Shaping a minibinder against a Pedobacter helix-turn-helix protein

A leucine sits just where a short strand of the target turns into a helix, offering an oily side chain beside a stretch of open backbone. The target is a helix-turn-helix type 11 domain-containing protein from Pedobacter, possibly just one domain of it, and the binder is a 69-residue miniprotein. All structures and changes in binding here are predictions, not measurements.

Target: MNAMKVDLNRVITIDALIRQKATGSPDCLAEHLNISRRALFDTLNFMRVQLDAPIVYSKIRRTYTYQEHGSFSFKYRKV

Starting binder: SIEEELKELHELLIKQIKEGKLDKKELKKKAEKIVKMAREGRILIDPNPENVEIIKSLLYVRKIIEEDQ

Backbone model:
């Protein structure tokens, strides 16, 4: 029953940096966003679990990336 | 409000997908307005299923706009 609200700007910024392969390490990304590591991982978990974003960390590139073909899929359902 | 702008983008995206014609200029305009609003204020969104879908729409629009480059 712990519905934590999501900071929209954090999600938008992380998405843009991941697509550009420009996040840096977890510490670098948290510093860029001016948030704690805990807040960063909470946001990444939200994106990974609820938004179905295929986020992975590349140690070689030292950046987060999207792993799958086309990072987000949009499904239309007629209601 | 930003929630209204997000809903409008979501509905527009669905309409354009259903019609088989993406107007990327129109989608870009709405997405950039939303991004500006989010940067100018602290926008906290409840992650209920409806809002999750709306956020997905925003990120999808940003993806297709960038891929056009």
């Amino acid at each position: 029953m712990n519905a934590m609200k999501v900071d929209l700007n954090r999600v938008i910024t992380i998405d843009a940096l991941i697509r550009q392969k420009a996040t840096g390490s977890p510490d670098c990304l948290a510093e860029h966003l001016n948030i704690s590591r805990r807040a960063l991982f909470d946001t990444l978990n939200f994106m990974r679990v609820q938004l179905d974003a295929p986020i992975v960390y590349s140690k070689i590139r030292r950046t987060y990336t999207y792993q799958e073909h086309g990072s987000f899929s949009f499904k239309y359902r007629k209601v | 409000s930003i929630e209204e702008e997000l809903k409008e983008l979501h509905e527009l995206l669905i309409k354009q997908i259903k019609e088989g014609k993406l107007d990327k200029k129109e989608l870009k305009k709405k997405a950039e307005k939303i991004v500006k609003m989010a940067r100018e204020g602290r926008i906290l969104i409840d992650p209920n299923p409806e809002n999750v879908e709306i956020i997905k729409s925003l990120l999808y629009v940003r993806k297709i706009i960038e891929e056009d480059q």

That leucine is the target's L8. The binder lays a strand alongside the target's V6 and D7, and its third helix against the target's I12, D15 and L51. Every swap is in the binder, and each step is compared with the running best, initially the starting design.

How do I2V, L44I and L59E look for binding? I2 touches the target's L8, L44 its K5 and D7, and L59 its V11 and D15. Poor; predicted binding deteriorates. I44 keeps its partners, but V2 hardly reaches L8. E59 loses V11 and puts a negative charge beside D15, a likely source of repulsion.

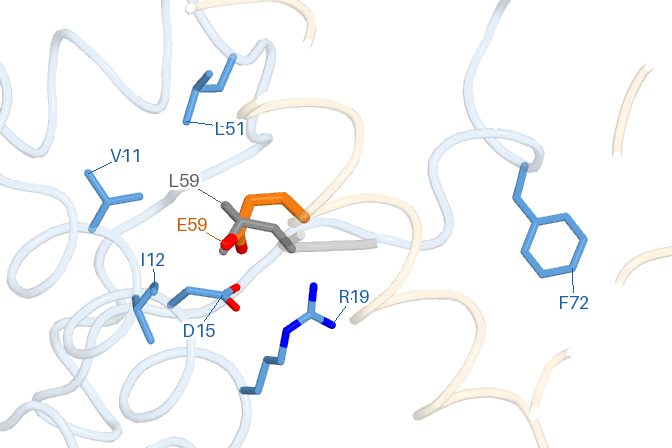
L59E near the target's V11 and D15, with the old side chain gray, the new orange and target residues blue. Here and below, any dashes link polar atoms that lie close in one sampled model; the text follows the consensus of the predictions, so the two can differ.

Is the effect of A31S and I43P on affinity positive, negative or null? A31 has no lasting target contact, while I43 rests on the target's L8 and hydrogen-bonds to it through the backbone. Positive, by prediction. S31 stays off the target, and P43 keeps only the backbone bond. The binder's R42 gains a salt bridge to the target's D7, so proline may be steadying the loop, though neither swap is tested alone. Both join the running best.

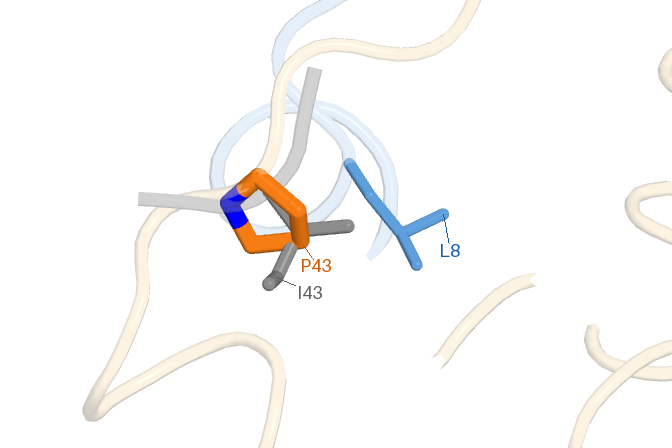
I43P beside the target's L8.

How would you characterise the impact of K56R, L58E and L59M on the bound state? K56 meets the target's L51 and D52, L58 its I12, and L59 its D15. The modelled bound state is essentially unaltered, so the running best stays. R56 keeps the salt bridge to D52 and adds a bond to the target's Q50 backbone, M59 reaches its V11 and F72, and E58 lets go of I12. Gains and losses may cancel.

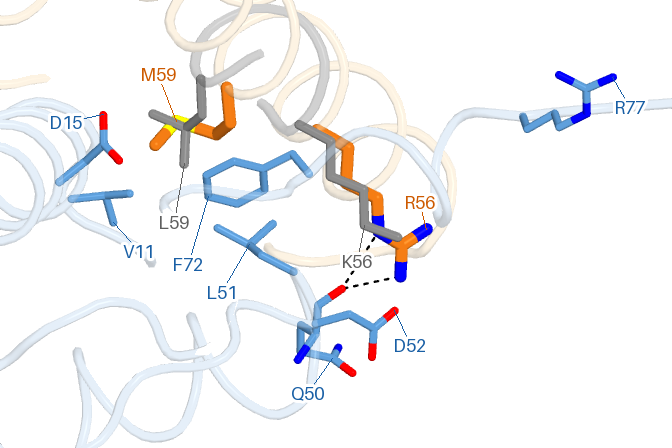
K56R and L59M among the target's V11, D15, L51, D52 and F72.

What do P43M, I45E and S57V do for binding? P43 and I45 make backbone hydrogen bonds to the target's L8 and V6 respectively, I45 also leans on L8, and S57 has no steady partner. Predicted binding deteriorates sharply. Both bonds vanish and the binder shifts, with V57 meeting the target's F74. A charge in place of oily I45, plus a looser loop, plausibly undoes the strand pairing.

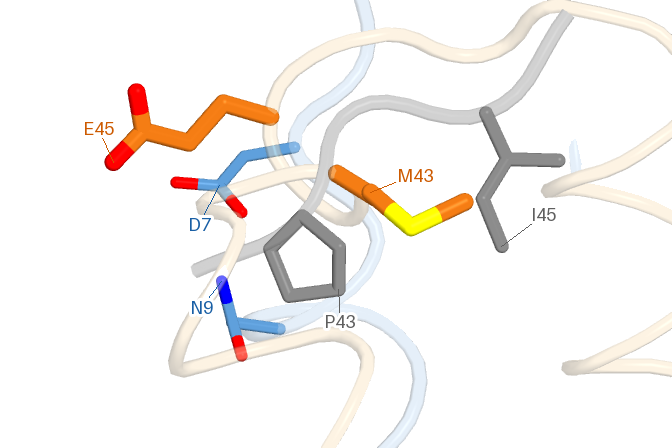
I45E and P43M near the target's D7 and N9, with the old binder laid onto the new pose.

Do L44I, I45V and P47Y raise affinity, lower it or leave it alone? L44 lies on the target's K5 and D7, I45 on its L8, and P47 on its M4, V6 and F46. Predicted affinity falls a long way. I44 adds V6, but V45 loses L8, and Y47 trades V6 for the target's Q50. Despite new hydrogen bonds, tyrosine may be too bulky here, and the binder's R42 also loses its salt bridge.

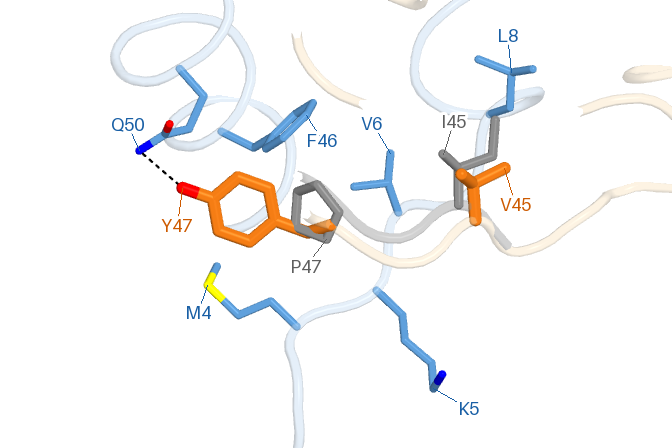
P47Y and I45V by the target's M4, V6, L8, F46 and Q50.

How does the bound state respond to K56Y, L59V and R62W? K56 pairs with the target's D52, L59 touches its D15, and R62 sits near its like-charged R19. The modelled bound state is strongly destabilised. Y56 and V59 both reach the target's F72, but the D52 salt bridge is gone and W62 only grazes D15. The lost charge pair and the shorter side chain at 59 are likely costs.

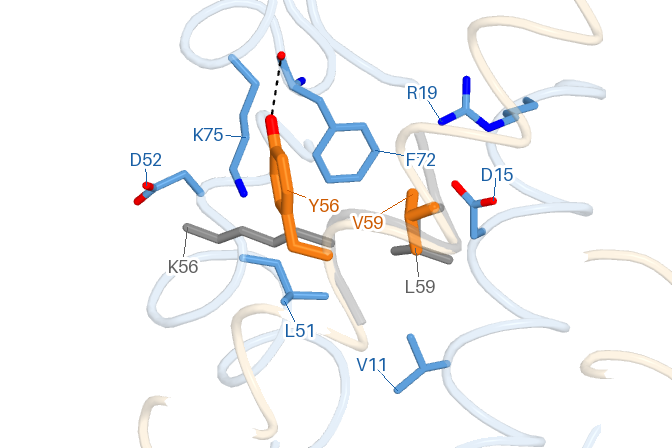
K56Y and L59V near the target's D15, L51, D52 and F72.

How do R39K and P47V look for binding? R39 brushes the target's N9, and P47 rests on its M4, V6 and F46. Unremarkable, with predicted binding about unchanged, and neither is kept. K39 behaves as before. Valine has the backbone NH that proline lacks, and V47 hydrogen-bonds to M4, but lost packing at the binder's I45 and V52 may offset that.

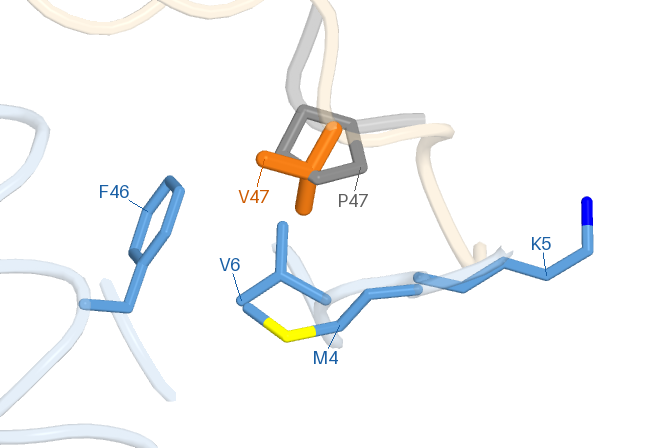
P47V against the target's M4, K5, V6 and F46.

Is the effect of R39N and R42L positive, negative or null? R39 skims the target's N9, while R42 touches N9 and bridges to its D7. Negative for predicted affinity. N39 hydrogen-bonds to N9, but L42 leaves the target, and the binder's A38 loses the target's L8 and N9. Leucine probably suits this polar patch poorly.

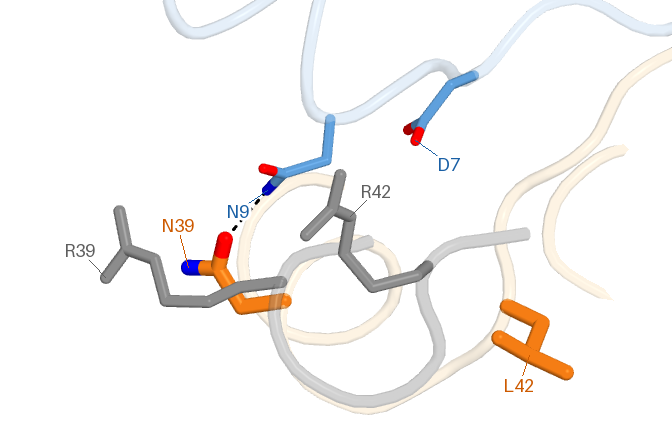
R42L and R39N beside the target's D7 and N9.

What becomes of the bound state with K56Q, Y60I and R62Y? K56 meets the target's L51 and D52, Y60 its F74, and R62 lies near its R19. It is predicted to be destabilised. I60 still touches F74, Y62 rests on R19, and Q56 bonds to the L51 backbone. Neutral glutamine cannot form the D52 salt bridge, a loss shared with K56Y and a plausible cause.

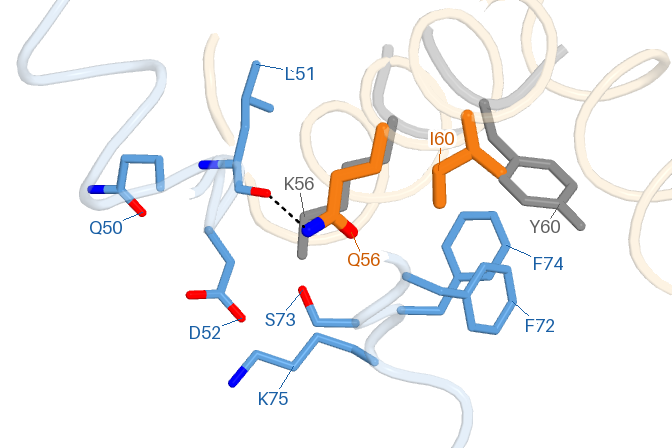
K56Q and Y60I near the target's L51, D52 and F74.

How do V52T, E53Q and L58K look for binding? V52 sits on the target's F46 and Q50, E53 grazes its R77, and L58 covers its I12. Very poor; predicted binding deteriorates greatly. No reliable bound arrangement emerges, so new contacts cannot be read. Making two oily positions polar together may be too much, although L58E was tolerated in other company.

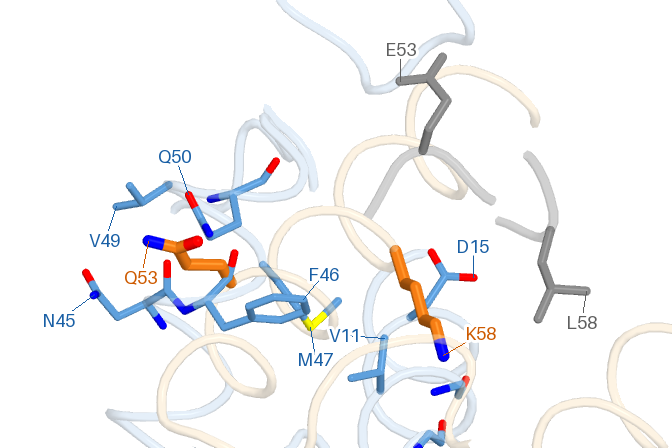
L58K and E53Q, laid onto the earlier design's pose, with target residues including I12, F46 and Q50.

Which way do E32D, P47V and E53V move affinity? E32 has no steady target contact, P47 lies on the target's M4, V6 and F46, and E53 skims its R77. Upward, by prediction, and all three enter the running best. V47 again bonds to the M4 backbone, this time also reaching the target's Q50, and the binder's D46 pairs with its K5. D32 and V53 stay off the target. Since P47V brought no gain alongside R39K, the contacts do not fully explain this one.

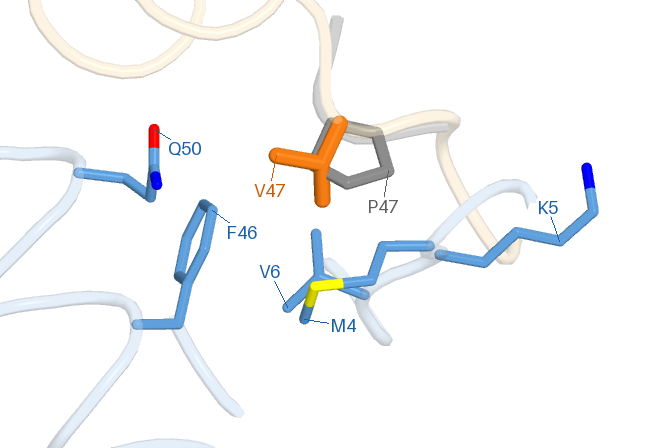
P47V among the target's M4, K5, V6, F46 and Q50.

How would you describe the bound state after V53I, K63I and E66N? V53 is clear of the target, K63 lies against the target's R19, and E66 forms a salt bridge with it. Destabilised, in the model. I53 remains clear, I63 moves to the target's F74, and N66 scarcely reaches R19. The lost charge pair may matter, and the binder's first helix also loses contacts with F74.

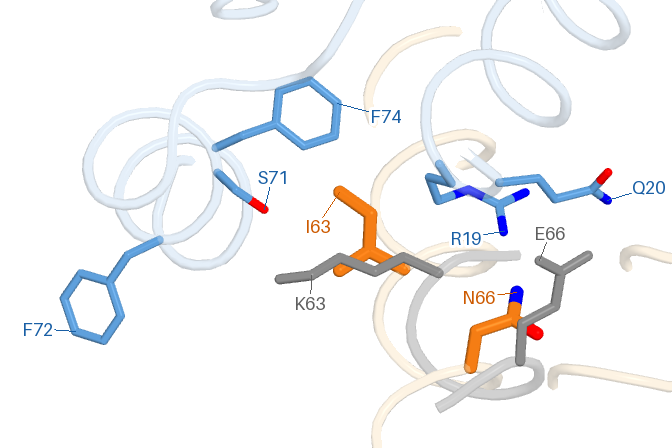
K63I and E66N near the target's R19 and F74.

What do R42Q and R62Q do for binding? R42 bridges to the target's D7 near its positive R10, and R62 grazes its D15 and R19. Little; predicted binding holds level and the running best stands. Both glutamines touch the target only lightly. The D7 bridge thus seems dispensable, perhaps because losing it also relieves repulsion from R10.

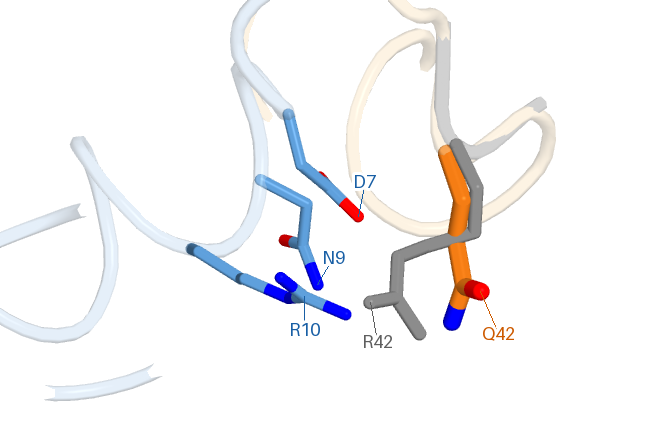
R42Q beside the target's D7, N9 and R10.

Is the effect of L13F, V52Y and L59S positive, negative or null? L13 touches the target's F74, V52 its Q50, and L59 its V11, D15 and F72. Strongly negative for predicted affinity. Y52 hydrogen-bonds to Q50 and S59 to D15, but F13 leaves F74, and serine abandons V11 and F72. The new bonds probably cannot repay the lost hydrophobic packing.

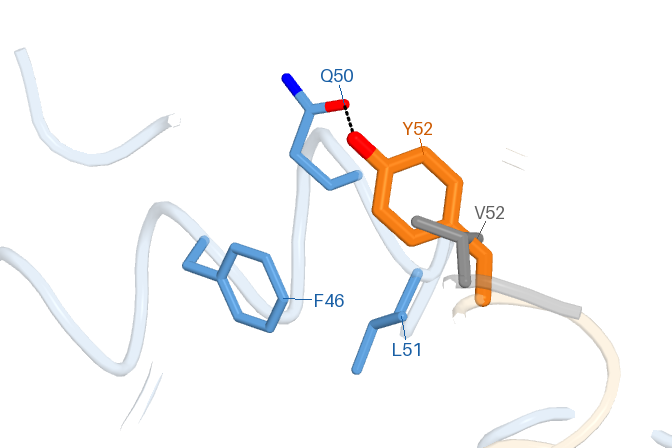
V52Y against the target's F46, Q50 and L51.

How does the bound state fare with L44K and R62Q? L44 lies on the target's K5 and D7, and R62 brushes its D15 and R19. It is predicted to be much the same, and neither swap is kept. Both new residues retain those partners, lysine's long stem presumably standing in for leucine. The binder's first helix loses contacts with the target's F74 at no apparent cost.

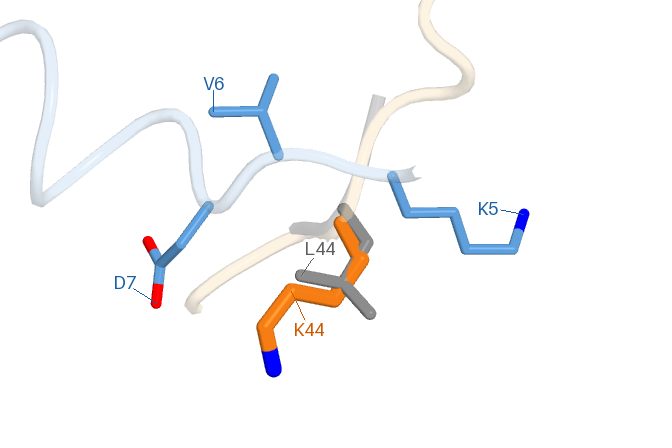
L44K over the target's K5, V6 and D7.

How do D46E and V47P look for binding? D46 pairs with the target's K5, and V47 bonds to its M4 backbone amid broad packing. Unremarkable, with predicted binding about unchanged, so the running best stays. E46 only grazes K5, and P47 retains just the target's V6 and F46. The K5 bridge and M4 bond therefore look optional.

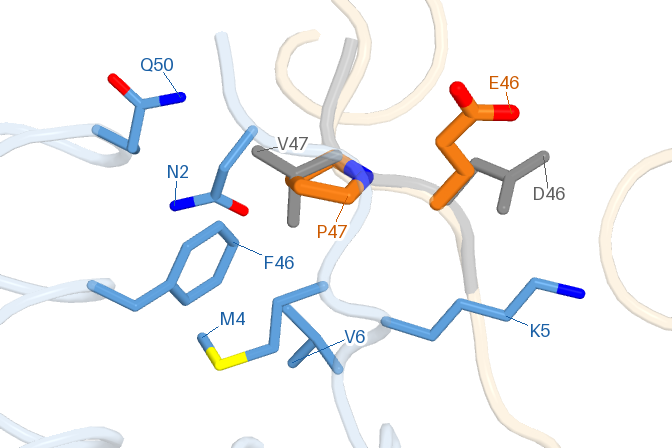
V47P and D46E near the target's M4, K5, V6 and F46.

Is affinity helped, hurt or untouched by L13R, L59Q and E66R? L13 meets the target's F74, L59 its V11, D15 and F72, and E66 pairs with its R19. Predicted affinity is badly hurt. R13 leaves the target, Q59 keeps only D15, and R66 replaces an attractive charge with a like one. Lost oily packing and the reversed charge probably both contribute.

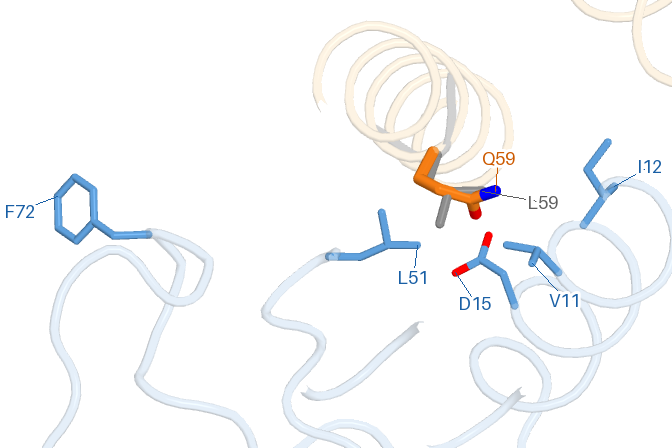
L59Q among the target's V11, D15 and F72.

The overall best carries A31S, E32D, I43P, P47V and E53V. It is predicted to bind far better than the start, with a confidently modelled interface.

Final binder: SIEEELKELHELLIKQIKEGKLDKKELKKKSDKIVKMAREGRPLIDVNPENVVIIKSLLYVRKIIEEDQ

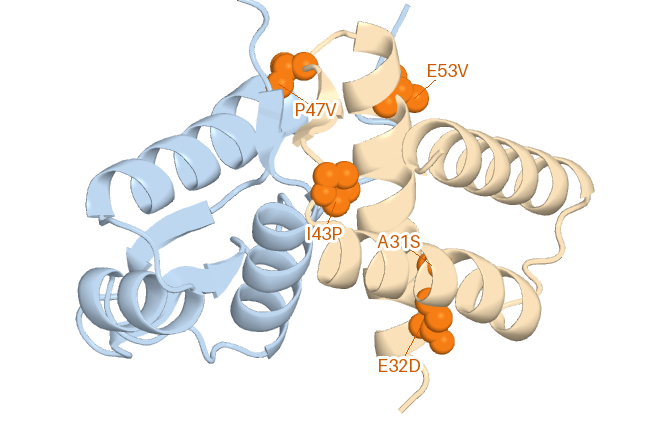
The final complex, target pale blue and binder pale orange, with side chains changed from the start as orange spheres.

What does this target want? Most swaps came in groups, so the lessons are inferences. The predictions favor backbone pairing from binder positions 43 and 45 to the target's L8 and V6, with proline at 43, isoleucine at 45 and a compact valine or proline at 47. In the binder's third helix they favor valine at 52 and a long hydrophobic leucine or methionine at 59, over the target's V11 and F72. They also favor lysine or arginine at 56 for the target's D52, and glutamate at 66 for its R19.

The binder can take glutamine at 42 and 62, and lysine at 44. The predictions argue against short or polar residues at 59, an acid at 45, tyrosine at 47 or 52, and giving up hydrophobic packing for an extra hydrogen bond.